Let's begin with a phenylalanine, set between two prolines in a loop of our target, an SRPBCC family protein from Actinomycetota. Around it lay the rest of the site: a helix bearing several hydrophobic side chains, and loops offering glutamine, serine and glutamate.

Here is the target: MATLRRSVEVAAPAADVWTLVGDFSAIHRWHPQVSAPTLRGASPHTPGAERVFGAGTEEELVERLVERDESARRLVYTMPDPPFPITNHRAVLEVVPRDDRHCTVVWTAMFDCSPETARELESVIGDGVFAVGLNALAERYGRGASASG

And here is the starting design, a minibinder of 68 residues: KFRMLKKRSKLPPKDVRLVALDADGNEVPLVGVFAFPRVSPDGDDYWQYFFFLPAPEDEVITPVVEPL

Computed backbone of the complex, before any changes:
């Protein structure tokens, strides 16, 4: 099993940040490199909901919400048909309070693959997706303390 | 925008040069590439290539798999 993780501390209360990042269908509102997905399902807060990027195109990618915990400020999603040679994919986005004006946003992906694939996904997912989005959150809210995983 | 492009080829990863071209024919730097061996519905073996790269959402980018 491989794990990749990025994190950032931001100068905003966890509840405020979670209001933004905790909407599974609205990642494009904070992530500058992600286009607006199409939601499949009744609500972006209900496990089983899917966010579909590039729906109907050759660039289509589906992510499915598998868990959402409002009190923990955590959501878990998976890729049912990943565009990488991986299995058992799970990703976790979590907002962890540090004090009443600061929080850490932690974004983790776990999957099974070869060591070569794991190294490539540090670049593709870790740097290209997770770090970009988290840095944008730090720009939006103000950077708290330097932290990355 | 973070983009994912697909291309099929009979050529295996060890025998190819991989590039992505913008509309002007300039190479776009790749963040990553993955290749899967696949079998078509007709039973033919091929490689499915996935190209990951930054590009504007509306820009036409052409993935190319060419022999070394």
């Amino acid at each position: 099993m491989a794990t990749l993780r990025r994190s950032v501390e931001v100068a905003a209360p966890a509840a405020d940040v979670w209001t933004l990042v905790g909407d599974f269908s609205a990642i494009h509102r904070w992530h500058p490199q992600v286009s607006a997905p199409t939601l499949r399902g009744a609500s972006p807060h209900t496990p089983g909901a899917e966010r579909v990027f590039g729906a109907g195109t050759e660039e289509e990618l589906v992510e499915r919400l598998v868990e959402r915990d409002e009190s923990a400020r955590r959501l878990v999603y998976t890729m049912p048909d990943p565009p990488f040679p991986i299995t058992n994919h799970r990703a976790v986005l979590e907002v962890v309070p540090r004090d009443d004006r600061h929080c850490t946003v932690v974004w983790t992906a776990m999957f099974d693959c070869s060591p070569e694939t794991a190294r490539e996904l540090e670049s593709v997912i870790g740097d290209g997706v997770f770090a970009v989005g988290l840095n944008a959150l730090a720009e939006r809210y103000g950077r708290g303390a330097s932290a990355s995983g | 925008k973070f983009r994912m492009l697909k291309k099929r080829s009979k050529l295996p990863p060890k025998d190819v040069r991989l590039v992505a071209l913008d509309a002007d024919g300039n190479e776009v730097p790749l963040v990553g590439v993955f290749a899967f061996p696949r079998v078509s519905p007709d039973g033919d073996d091929y490689w499915q290539y996935f190209f990951f790269l930054p590009a504007p959402e509306d820009e036409v980018i052409t993935p190319v798999v060419e022999p070394l």

Every structure and outcome you'll meet was computed, and none was measured. Each mutant was built on, and compared with, the best design so far, which I'll call the reference.

## Mutant 1: R3P and F52V

In the binder's first strand, Arg3 formed a salt bridge with target Glu59. In its fourth, Phe52 rested against target Pro83, Val124 and Phe84, our opening phenylalanine. With both replaced, the mutant ranked worse and could not be placed reliably on the target. Proline can disrupt a strand and valine fills less space, but this pair alone couldn't separate those effects.

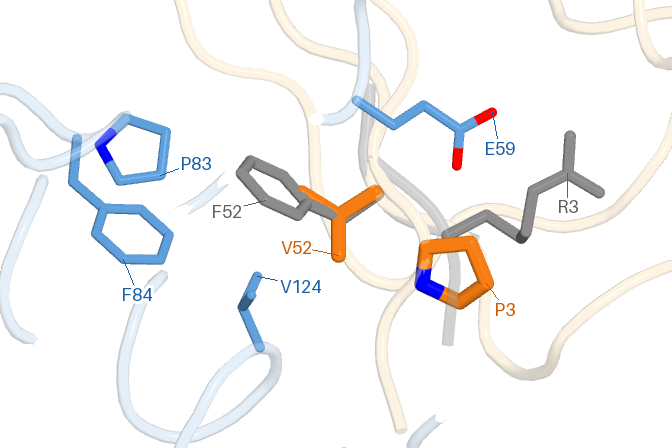
R3P and F52V overlaid on the reference pose, with old side chains in gray, new ones in orange, and target Glu59, Pro83, Phe84 and Val124 in blue. Each close-up shows one of several predicted models, with close polar atoms joined by dashes; the text follows the consensus of the predictions, so the two can differ.

## Mutant 2: F2N

Binder Phe2, in the first strand, made a backbone-to-backbone hydrogen bond with target Gln33 and touched that residue, Val124, Gly128 and Val129. Asparagine here was predicted to impair binding. No dependable pose emerged, probably because a small polar amide suited this greasy patch poorly.

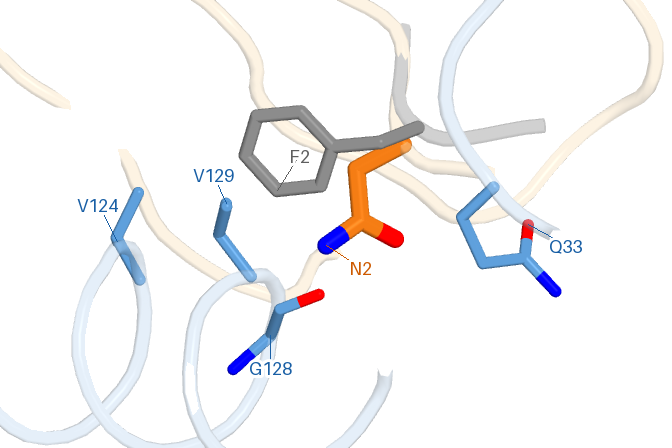
F2N overlaid on the reference pose, beside target Gln33, Val124, Gly128 and Val129.

## Mutant 3: F52V

Now take F52V alone, removing the ring that met target Pro83, Phe84 and Val124. This mutant ranked worse, and its placement was uncertain. So the edit was harmful even without R3P, presumably because valine was too short to span the target's loop and helix.

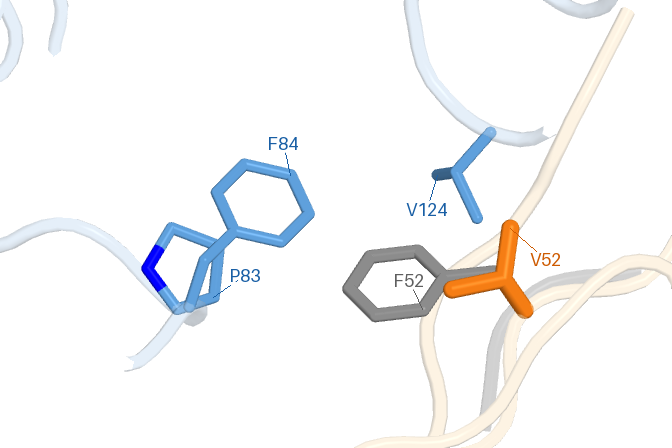
F52V overlaid on the reference pose, beside target Pro83, Phe84 and Val124.

## Mutant 4: V31E

On the binder's third strand, Val31 touched target Val124 while its backbone hydrogen-bonded to Ser123. With glutamate there, the modelled interface deteriorated. There was no trustworthy pose to inspect, though a charge beside a hydrophobic surface may have been costly.

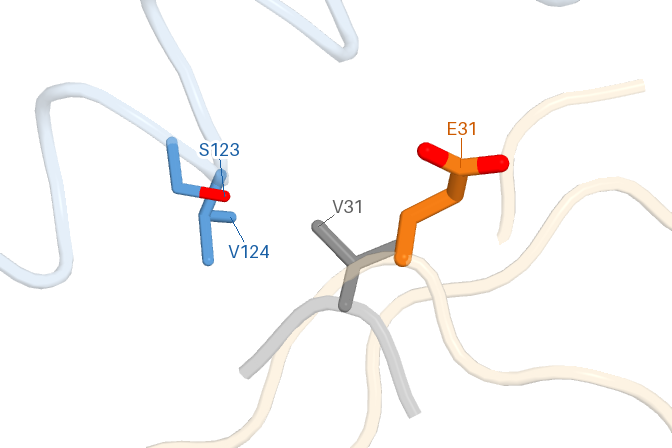
V31E with target Ser123 and Val124.

## Mutant 5: P54Y

Pro54, in the binder's fourth strand, had no consistent contact with the target. The tyrosine mutant was predicted to bind far more tightly, and became the reference. Tyr54 lay against target Gln33 and hydrogen-bonded to the backbone of Gly128. It apparently had the reach to link loop and helix, and removing a proline may also have helped the strand.

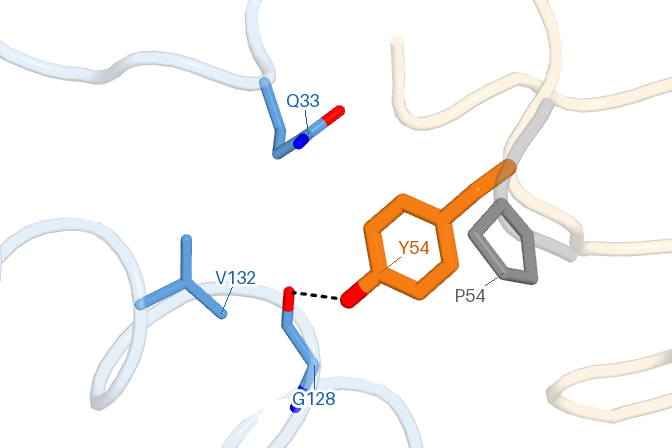
P54Y with target Gln33, Gly128 and Val132.

## Mutant 6: Y54W

That same tyrosine, with its Gln33 contact and its bond to Gly128, was next exchanged for tryptophan. The mutant ranked far worse. Trp54 still touched both target residues, but the hydrogen bond was gone, suggesting that tyrosine's hydroxyl and shape mattered more than aromatic bulk.

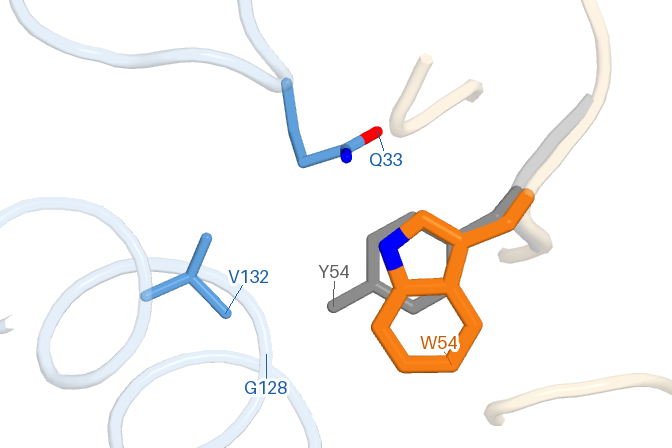
Y54W with target Gln33, Gly128 and Val132.

## Mutant 7: G32Y and F50W

Binder Gly32, in the third strand, only grazed target Val124, while Phe50, in the fourth, leaned on Pro83. When both were enlarged, the modelled interface deteriorated sharply. Tyr32 reached target Glu120 and Val124, and Trp50 kept Pro83, but binder Val31 and Phe34 lost Val124. Perhaps the tyrosine crowded out its neighbours, though neither edit was tested alone.

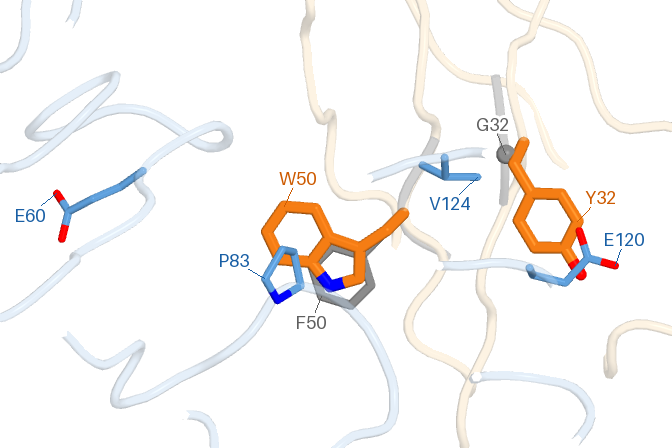
G32Y and F50W with target Glu60, Pro83, Glu120 and Val124.

## Mutant 8: F2Y

This edit added a hydroxyl to binder Phe2, which in the reference touched target Gln33 and Val129. Predicted binding hardly changed, so phenylalanine stayed. Tyr2 kept the backbone bond to Gln33, contacted Gly128 and Val129, and hydrogen-bonded to the backbone of Val124. That bond may only have repaid the cost of taking the hydroxyl out of water.

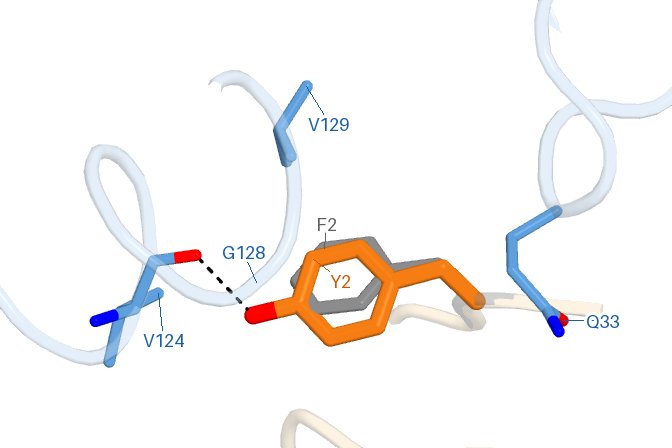
F2Y with target Gln33, Val124, Gly128 and Val129.

## Mutant 9: V31L

Binder Val31, still against target Val124, was lengthened to leucine. The mutant ranked better and took over as the reference. Leu31 itself merely brushed target Ser123 and Val124, although binder Phe2 gained contact with Val124. Leucine's own contacts didn't explain the gain, so the effect may have been indirect.

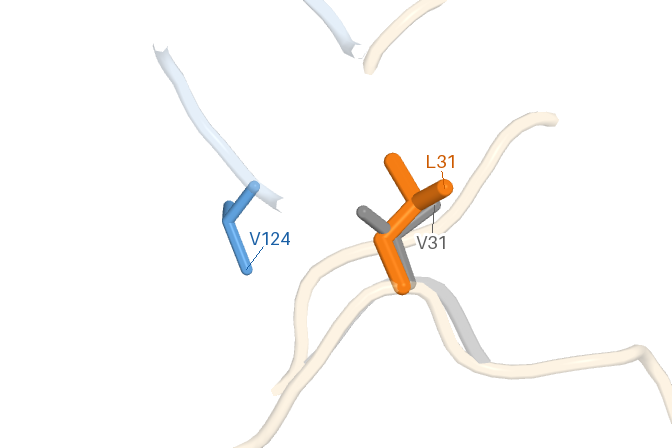
V31L with target Val124.

## Mutant 10: F36W

Phe36, on the binder's third strand, sat against target Phe84 and Pro85. Tryptophan left the ranking about where it was and wasn't kept. It extended to Pro83 as well, but phenylalanine seemingly covered enough of this loop already.

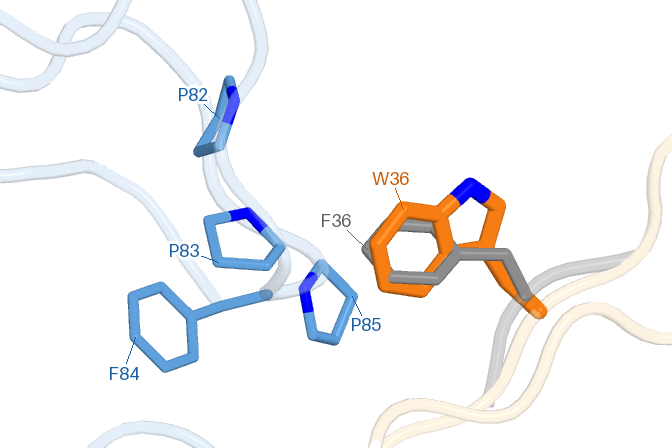
F36W with target Pro82, Pro83, Phe84 and Pro85.

## Mutant 11: G32M and F52V

Here methionine replaced binder Gly32, at the fringe of target Val124, and valine replaced Phe52, which met Pro83, Phe84 and Val124. The pair was predicted to impair binding severely. Met32 contacted target Glu120, Ser123 and Val124, while Val52 retained only Val124. Since F52V had already hurt alone, losing the loop contacts likely contributed; methionine's own effect remained unknown.

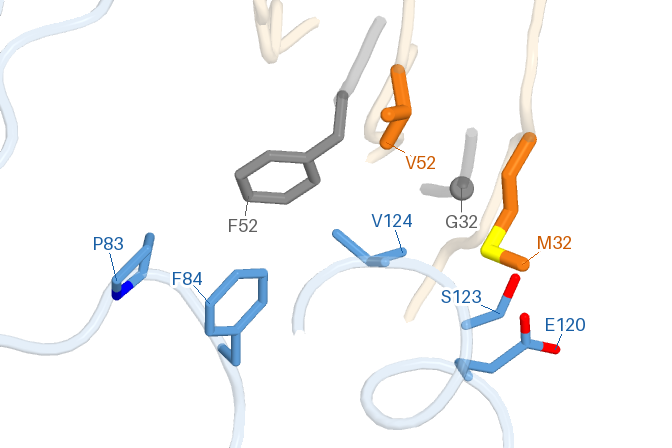
G32M and F52V with target Pro83, Phe84, Glu120, Ser123 and Val124.

## Mutant 12: F2I

Back to binder Phe2, by then touching target Gln33, Val124 and Val129. With isoleucine, the mutant ranked about the same, and the reference stood. Ile2 preserved the backbone bond and the contacts with Gln33 and Val129. Recall asparagine and tyrosine: together, these mutants suggested a need for a sizeable hydrophobic side chain, with or without a ring.

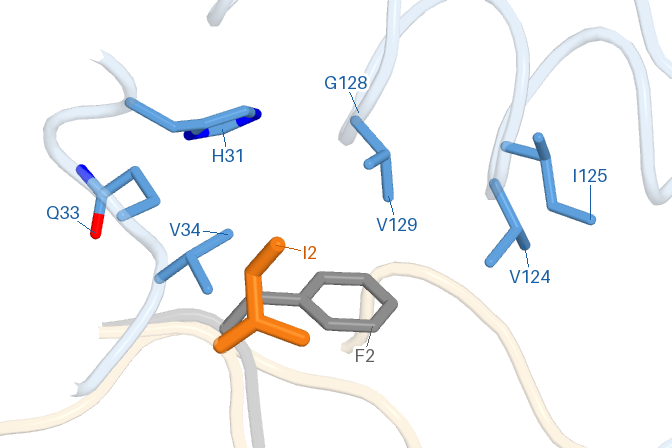
F2I with target residues including Gln33, Val124, Ile125 and Val129.

## Mutant 13: F52K

What about lysine in place of binder Phe52, amid target Pro83, Phe84 and Val124? This mutant was predicted to bind far more weakly, and no reliable pose was found. Lysine had length, but it probably brought a charge into a nonpolar spot and, like valine, lacked the ring's broad face.

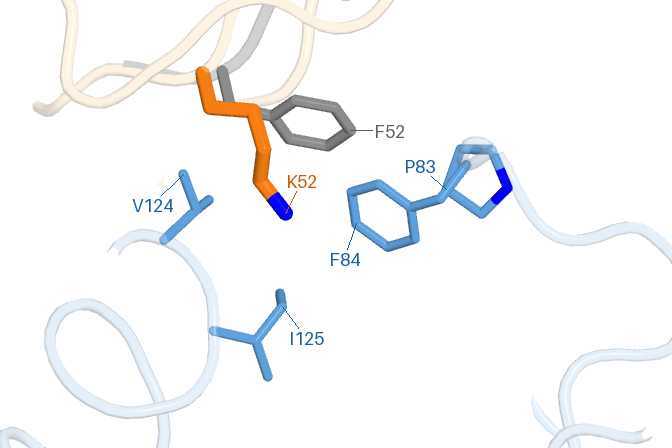
F52K with target Pro83, Phe84, Val124 and Ile125.

## Mutant 14: L31N

Binder Leu31, in light contact with target Ser123 and Val124, became asparagine, similar in size but polar. The modelled interface deteriorated greatly. Asn31 made no lasting target contact, and binder Phe34 lost target Leu121 and Val124. As with glutamate earlier, polarity here seemed to unsettle the strand's fit against the helix.

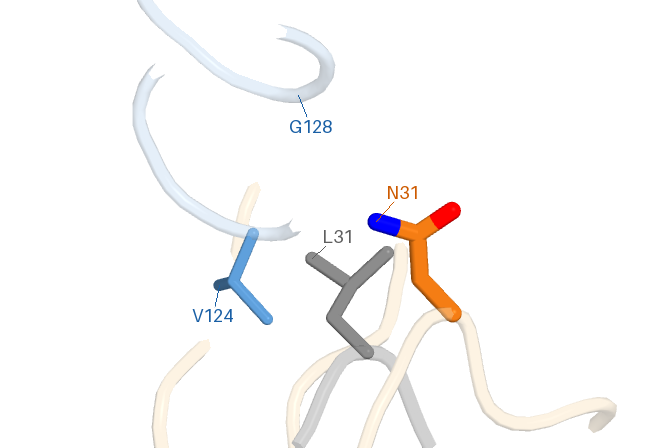
L31N with target Val124 and Gly128.

## Mutant 15: F34L and F50V

Binder Phe34, in the third strand, touched target Phe84 and Pro85 in the loop and Thr117, Glu120, Leu121 and Val124 in the helix; binder Phe50 touched Pro83. Shrinking both was predicted to improve binding, and both edits entered the reference.

Leu34 gave up Pro85 and Val124 but held the rest, while Val50 scarcely reached Pro83. Elsewhere, binder Phe2 gained target Ile125, binder Met4 traded Glu59 for Leu61 and Phe84, and binder Phe52 lost Pro83. Smaller side chains may have let the first strand settle closer, but neither edit could be credited alone.

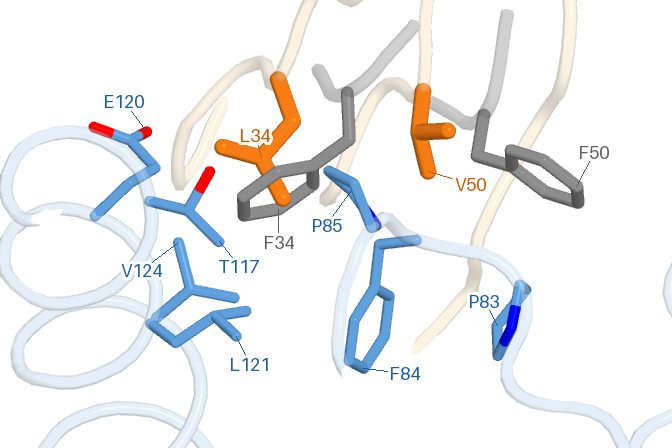
F34L and F50V with target Pro83, Phe84, Pro85, Thr117, Glu120, Leu121 and Val124.

## Mutant 16: K1M and Q48E

Lys1, opening the binder's first strand, hydrogen-bonded to the backbone of target Pro32 and contacted Gln33. Gln48, in the fourth strand, had no stable target partner. After both edits, the modelled interface was about as good as before, and neither was kept. Met1 retained a bond from its backbone to Gln33 and touched Val34, while Glu48 stayed unengaged. The Pro32 bond vanished, as did one from binder Glu57 to target Ser35; new packing may have offset these losses.

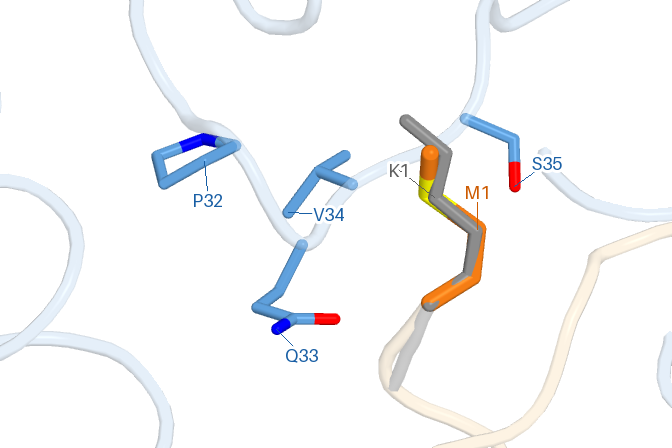
K1M with target Pro32, Gln33, Val34 and Ser35.

## Mutant 17: R3M

Methionine replaced binder Arg3, the salt-bridge partner of target Glu59. The mutant ranked roughly level with the reference, so arginine remained. Met3 had no persistent target contact, which suggested that the salt bridge contributed little, as is common for charge pairs exposed to water.

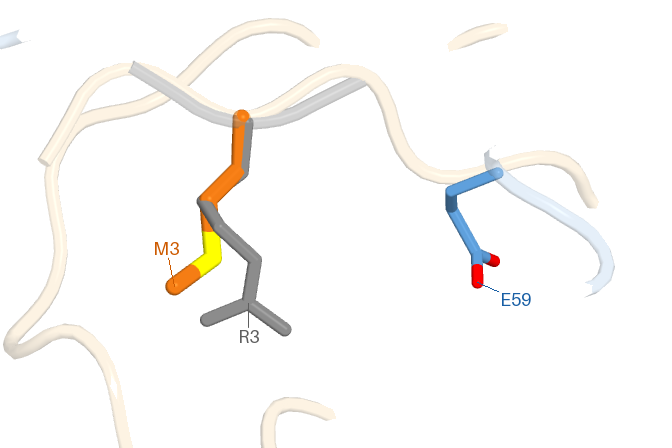
R3M with target Glu59.

## The overall best design

Mutant 15 came out on top, carrying V31L, F34L, F50V and P54Y. It ranked far better than the start, and its interface was predicted with confidence.

Here is its sequence: KFRMLKKRSKLPPKDVRLVALDADGNEVPLLGVLAFPRVSPDGDDYWQYVFFLYAPEDEVITPVVEPL

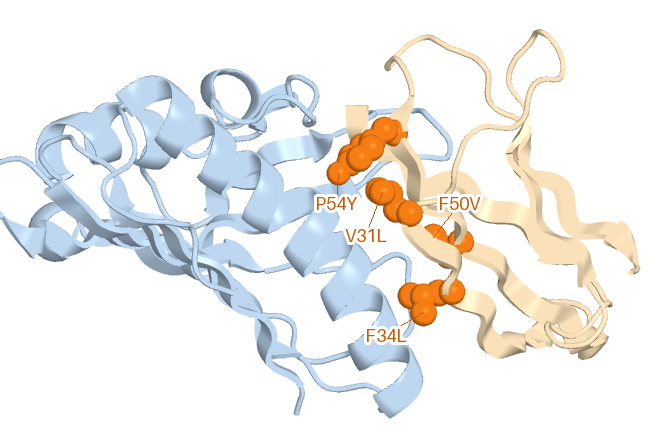
The whole final complex, with the target in pale blue, the binder in pale orange, and side chains that differ from the start as orange spheres.

## What this target wanted

So what should you take away? The predictions favored a largely hydrophobic binder face with two particular aromatics: Phe52 against target Phe84 and Val124, and Tyr54 linking target Gln33 to the backbone of Gly128. They also favored a sizeable hydrophobic residue at binder position 2, leucine at 31, and Leu34 with Val50 as a pair. Binder Met4 and Phe36 added cover around target Phe84, with tryptophan tolerated at 36. The positive charges at binder positions 1 and 3 appeared dispensable.

The predictions argued against asparagine at binder position 2, polar or charged residues at 31, valine or lysine at 52, and proline or tryptophan at 54. Proline at 3, bulk at 32 and tryptophan at 50 also deserved caution, though each was seen only alongside another edit.